User: The target is the chaperone NapD from Betaproteobacteria: MNIFSMVIRAVPDHMEDVKAAVLAVPGVELHLEHEGRLIITIEDVPGVRSSDLLKQIQDIPHIASATLAYEYCDEEMPPPPSVKSKKSEERLS

The starting design is a 93-residue minibinder: QIENYEVLRRAGKYTVVLVRRMPLSDGGEMIVIAAFDENDNPVAFMIMPAERLERMSDEELERQADRAEEEMKEHHEHFPGPPGPENIRRLLN

Predicted structure:
């Protein structure tokens, strides 16, 4: 199972449009919205290639940038994200 | 480290290497590419259709790499989660 983490930046006047379109993509979860940035994850969707999901996001109008922050791969279950905790940097390998 | 990757382009201060190819359902490919700075440090990831990279000028590629590097720096400043260089290394694994 693969999970991609991305930082999406929208043209400022279009943040709500971009957010709505990004969240309509299957497999996307919003984790944080901050200063015109969306921190999202994209997980595997049965019957849909991850590359098609990533392209669908990049085709959304008014995205100023879409930066890949990391990719998490786990054969069983992804560990919970620890971004809420100040001290939760457990090693996954 | 940069030696382990196929160099696709050099644009401005960046050396852009192929991380992997991801086939699209309609044919074509999305590519994950990494930008390395003059000191061979990975500073950004980009994802785009392979055809787009082929058609992109060096100036535009440099500008996109600049944007991606900035987003990674801002990600680290606002979210003291996984470090960007370490996240980039995990994708390169």
């Amino acid at each position: 199972m693969n999970i991609f983490s991305m930082v999406i930046r929208a043209v400022p006047d279009h943040m709500e449009d971009v957010k709505a379109a990004v969240l309509a993509v299957p497999g996307v979860e919003l984790h944080l919205e901050h200063e015109g940035r969306l921190i999202i994850t994209i997980e595997d969707v049965p019957g849909v290639r991850s590359s098609d999901l990533l392209k669908q996001i990049q085709d959304i109008p008014h995205i100023a940038s879409a930066t890949l922050a990391y990719e998490y791969c786990d054969e069983e279950m992804p560990p919970p994200p620890s971004v809420k905790s100040k001290k939760s940097e457990e090693r996954l390998s | 480290q940069i030696e382990n990757y196929e160099v696709l382009r050099r644009a401005g201060k960046y050396t852009v290497v192929l991380v992997r190819r991801m086939p699209l359902s309609d044919g074509g490919e999305m590519i994950v590419i990494a930008a390395f700075d003059e000191n061979d440090n990975p500073v950004a990831f980009m994802i785009m259709p392979a055809e787009r990279l082929e058609r992109m000028s060096d100036e535009e590629l440099e500008r996109q790499a600049d944007r991606a590097e900035e987003e990674m720096k801002e990600h680290h400043e606002h979210f003291p989660g996984p470090p960007g260089p370490e996240n980039i290394r995990r994708l390169l694994n």

Where does it sit?

Reply: Its strands lie against the target helix bearing Ser51, Leu54, Lys55 and Gln58, and reach target Leu68. Its second helix crosses the target's sheet, where hydrophobic Val7 and Ile39 lie near positively charged Arg9 and Arg37. All structures and outcomes here are computed predictions, not measurements.

User: What do the binder mutations Met30His and Ile47Val do together?

Reply: This variant underperforms the start in silico, so the start remains the incumbent, the design to beat. His30 gains a hydrogen bond to target Gln58 but gives up methionine's packing against Ser51 and Leu54, while the shorter Val47 loses target Leu68. Thinner packing may be the cost, though neither mutation is tested alone.

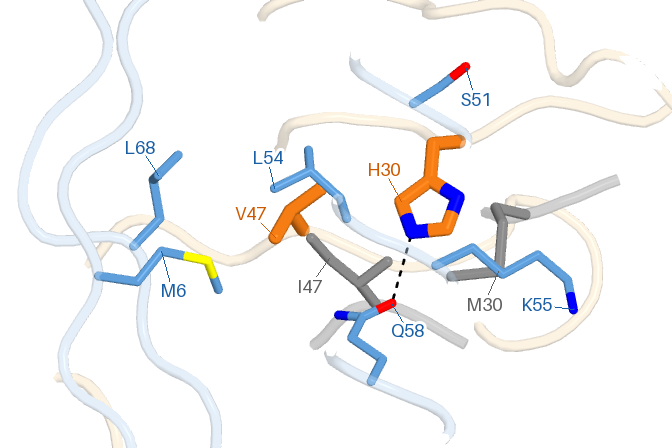
Met30His and Ile47Val, with old side chains gray, new ones orange, and target residues, including Leu54, Gln58 and Leu68, blue. Dashes in these pictures mark polar contacts in a single prediction; the discussion ignores those that don't recur across predictions.

User: What about Glu71Asp, in the binder's second helix?

Reply: It outperforms the start in silico and becomes the incumbent. Aspartate keeps both salt bridges, to target Arg9 and Arg37, and adds packing against Val7. The binder shifts, and its Phe45 gains a backbone hydrogen bond with target Leu68. The shorter acid may allow a closer fit.

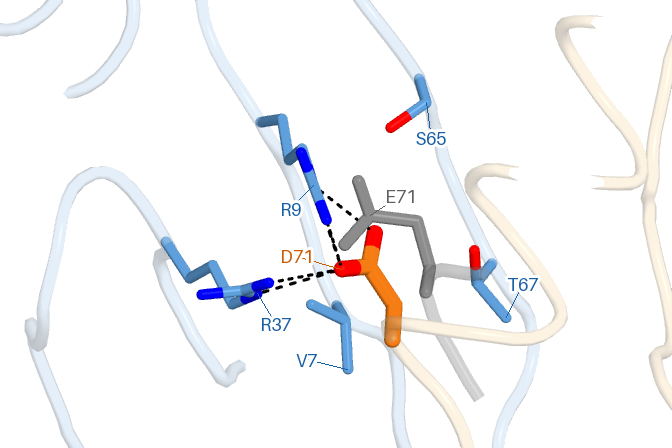
Glu71Asp beside target Val7, Arg9 and Arg37.

User: And Arg52Lys, in the first helix?

Reply: The variant ties in silico, so Arg52 stays. Lysine loses arginine's hydrogen bond to target Gln58, but binder Pro49 settles against that residue, perhaps compensating.

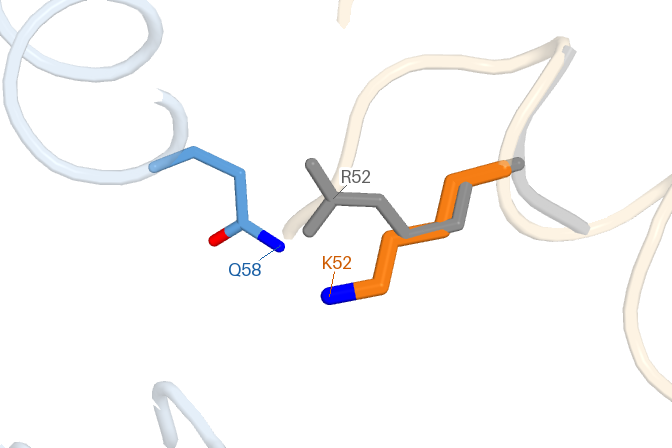
Arg52Lys near target Gln58.

User: How does Arg20Asp fare, on the second strand?

Reply: It underperforms in silico. In the incumbent, Arg20 only grazes target Phe4 and Glu71. Aspartate instead pairs with Arg91 near the target's C terminus, while binder Met22 loses target Ser51 and binder Glu74 loses its hydrogen bond to target His34. The new salt bridge apparently does not repay those losses.

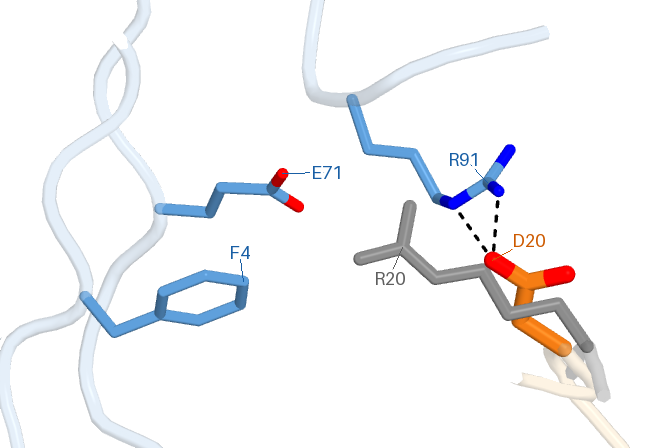
Arg20Asp with target Phe4, Glu71 and Arg91.

User: What does Met48Leu do on the fourth strand?

Reply: It matches the incumbent in silico and is not kept. Either side chain merely brushes target Gln58, so little seems to depend on the choice.

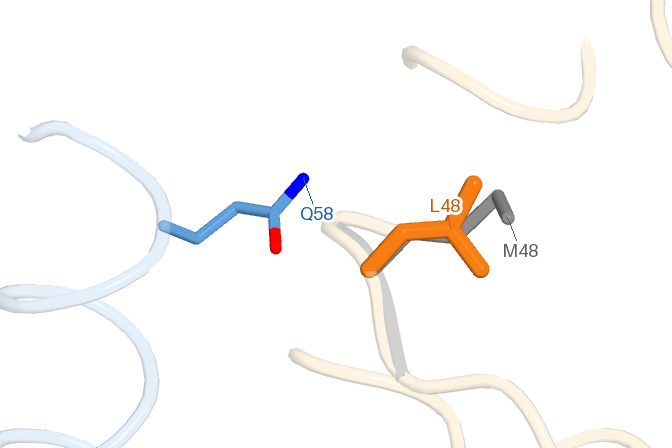
Met48Leu near target Gln58.

User: And Ile47Pro, next door?

Reply: This variant outperforms the incumbent in silico and replaces it. Proline trades packing against target Leu54 for Met6, keeping the Leu68 contact and the backbone hydrogen bond to Gln58. Binder Pro49 also comes to rest on target Gln58. Proline often disrupts strands because it lacks a backbone NH, but its compact ring appears to fit here.

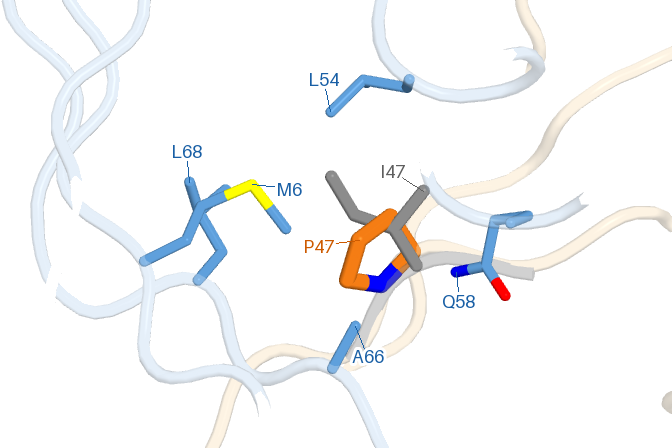
Ile47Pro among target Met6, Leu54, Gln58 and Leu68.

User: What comes of Glu74Arg, in the second helix?

Reply: The result is a draw in silico, and Glu74 stays. Glutamate hydrogen-bonds to target His34 but lies near negative Glu35. Arginine loses that bond and lies against the target's positive Arg37, plausibly exchanging one repulsion for another.

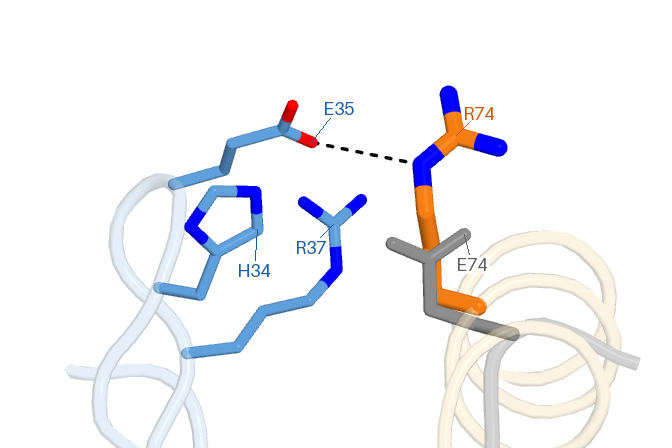
Glu74Arg with target His34, Glu35 and Arg37.

User: How about Val32Trp, on the third strand, with Glu74Ser?

Reply: Together they underperform in silico. Valine hardly reaches target Leu68, whereas tryptophan presses against target Phe4, Leu54, Leu68 and Glu71, and the binder moves. Serine loses the bond to target His34 and most contact with Arg37. Either the added bulk or the lost contacts could be responsible.

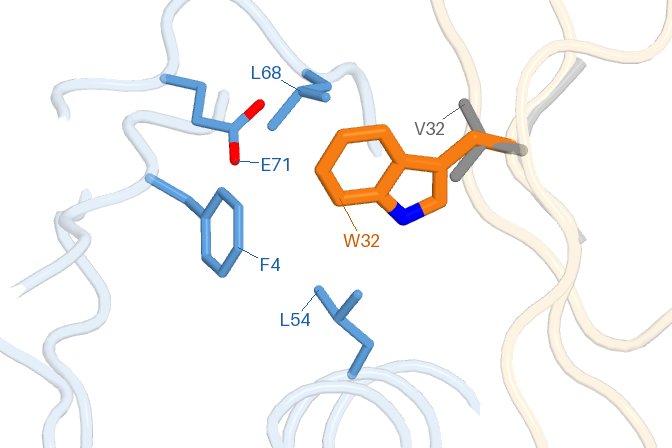
Val32Trp among target Phe4, Leu54, Leu68 and Glu71.

User: What happens with Pro47Tyr?

Reply: It underperforms in silico, so proline remains. Tyrosine reaches target Leu54 and Ala66 and hydrogen-bonds to the Leu54 backbone, but leaves Leu68. Binder Phe45 also loses its backbone bond to target Leu68, suggesting that the large ring pries the neighboring strands apart.

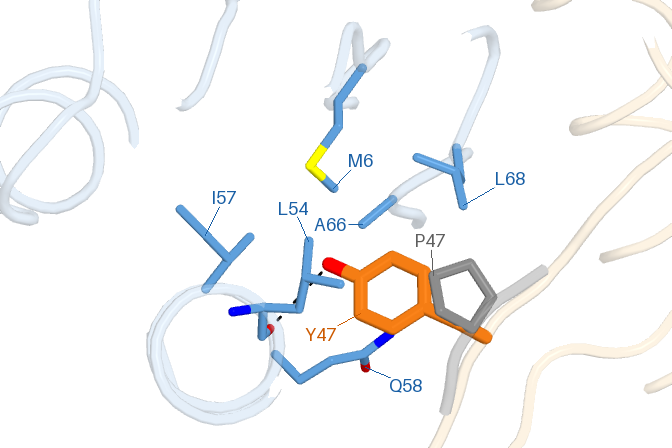
Pro47Tyr with target Met6, Leu54, Gln58, Ala66 and Leu68.

User: And Ser25Asn, in a binder loop?

Reply: It comes out level in silico and is set aside. Both residues hydrogen-bond to target Asp52 through backbone and side chain, and asparagine's extra packing there brings no evident benefit.

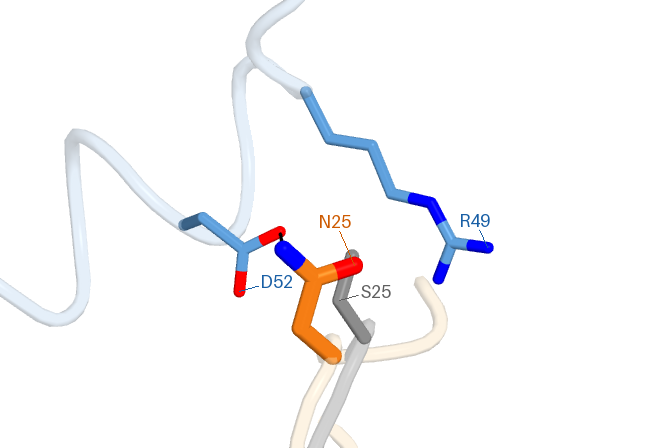
Ser25Asn beside target Arg49 and Asp52.

User: What is the effect of Asp71Phe?

Reply: The variant underperforms by a wide margin in silico. The ring lies against target Val7, Arg37 and Ile39, but the salt bridges to Arg9 and Arg37 vanish. Hydrophobic contact seems a poor substitute for pairing those charges.

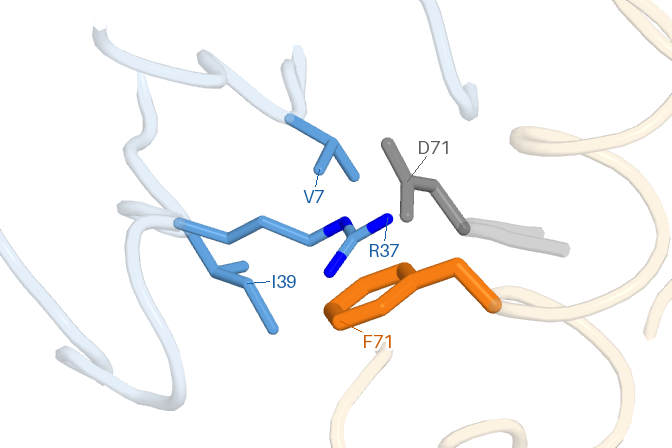
Asp71Phe against target Val7, Arg37 and Ile39.

User: How does Leu24Ile compare, on the second strand?

Reply: It is on a par in silico, and Leu24 stays. Isoleucine keeps contact with target Lys55 and lets go of Ser51, a contact that appears dispensable.

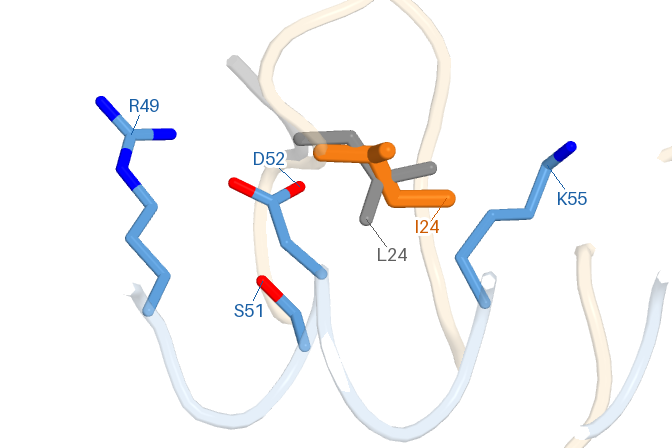
Leu24Ile near target Ser51 and Lys55.

User: And Thr15Gln, on the same strand?

Reply: In silico it ties, leaving the incumbent in place. Neither residue makes lasting contact with the target.

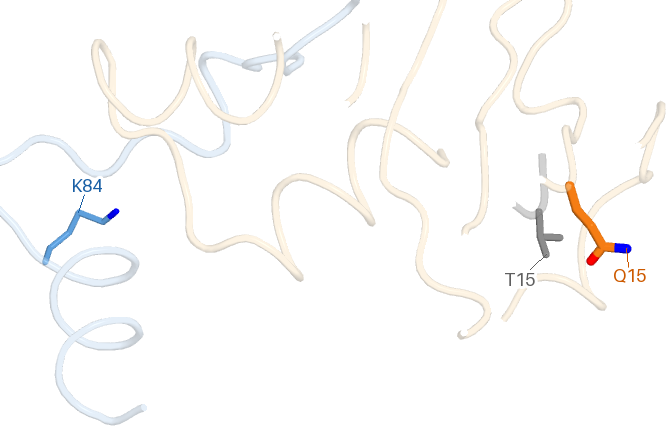
Thr15Gln with target Lys84.

User: What about Val32Ile together with Arg67Leu?

Reply: The pair outperforms the incumbent in silico, and both mutations carry forward. Isoleucine rests on target Leu68, which valine scarcely reaches. In the binder's second helix, leucine keeps contact with target Arg9, adds Ser65 and removes a positive charge from beside Arg9. Both changes make chemical sense, but their contributions cannot be separated.

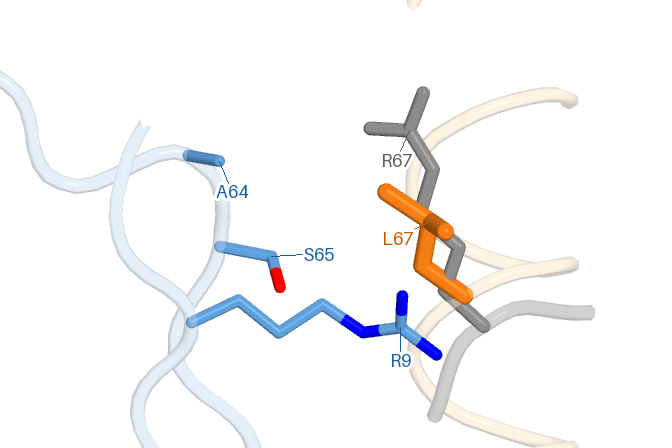
Arg67Leu beside target Arg9, Ala64 and Ser65.

User: How do Arg52Thr and Asp71Trp do together?

Reply: They underperform heavily in silico. Threonine loses arginine's hydrogen bonds to target Gln58. Tryptophan covers target Val7, Arg37 and Ile39 but forfeits both salt bridges. The resemblance to Asp71Phe points to the missing acid, although Arg52Thr may contribute.

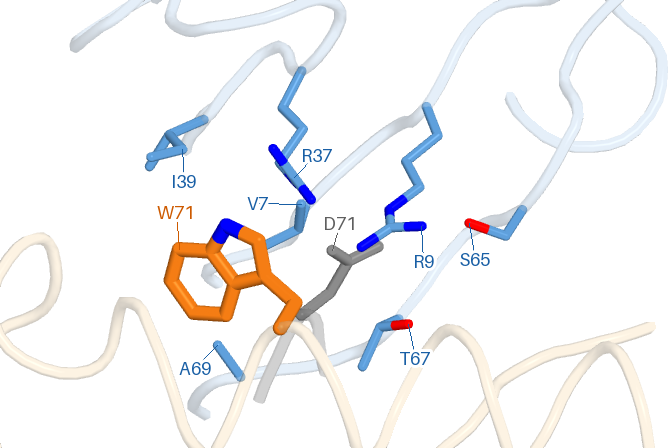
Asp71Trp among target Val7, Arg9, Arg37 and Ile39.

User: What does Leu67Glu do?

Reply: It holds even in silico, so Leu67 stays. Glutamate adds a salt bridge to target Arg9 and a hydrogen bond to Ser65, while other contacts rearrange, with binder Met72 losing target Thr67. Since leucine and glutamate do equally well, avoiding a positive charge here may matter more than forming a salt bridge.

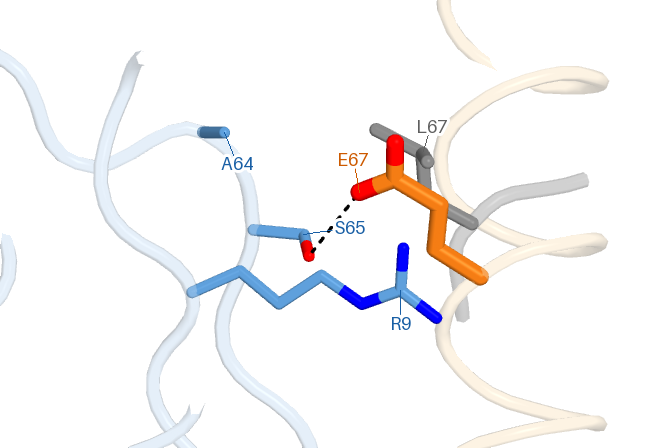
Leu67Glu with target Arg9, Ala64 and Ser65.

User: And Glu74Val?

Reply: This variant outperforms the incumbent in silico and takes its place. Valine gives up the hydrogen bond to target His34 but stays against Arg37. It may benefit from keeping that packing, which serine largely loses, without the like-charge neighbor that either glutamate or arginine faces.

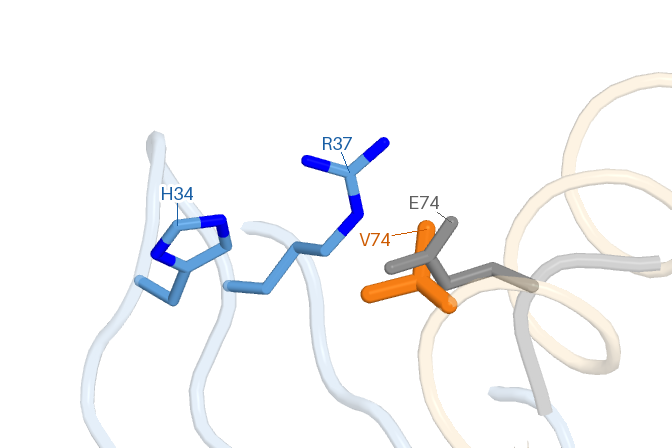
Glu74Val beside target His34 and Arg37.

User: Which design ranks highest overall?

Reply: The one carrying Val32Ile, Ile47Pro, Arg67Leu, Glu71Asp and Glu74Val. It far outperforms the start in silico, and its interface is predicted with confidence.

Its sequence is: QIENYEVLRRAGKYTVVLVRRMPLSDGGEMIIIAAFDENDNPVAFMPMPAERLERMSDEELERQADLAEEDMKVHHEHFPGPPGPENIRRLLN

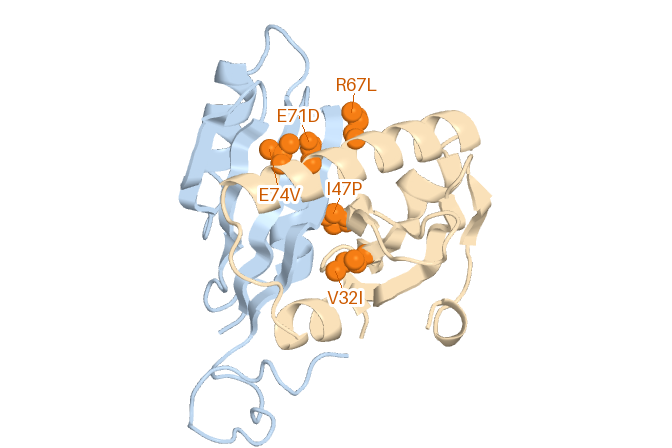
The final complex, with the target pale blue, the binder pale orange, and side chains that differ from the start as orange spheres.

User: What does this target want from a binder?

Reply: The predictions most strongly favor an acid at binder position 71, preferably aspartate, facing target Arg9 and Arg37. Along that helix, they favor leucine or glutamate at 67 and uncharged valine at 74. On the binder's strands, they favor compact proline at 47 against target Met6, with Phe45 bonded to the backbone of target Leu68. Isoleucine at binder position 32 also fits, though it is tested only in a pair.

Around this core, the modeled interface uses hydrogen bonds from binder Ser25 to target Asp52 and from binder Arg52 to target Gln58. Binder Met30 packs against the target's helix, and binder His75 and Phe79 against its sheet. Conservative swaps at binder positions 24, 25, 48 and 52 make little difference.

The predictions disfavor aromatic rings at binder positions 71 and 47, aspartate at 20 and, less certainly, tryptophan at 32. They favor modest side chains that preserve the salt bridges and backbone pairing over large ones that simply touch more of the target.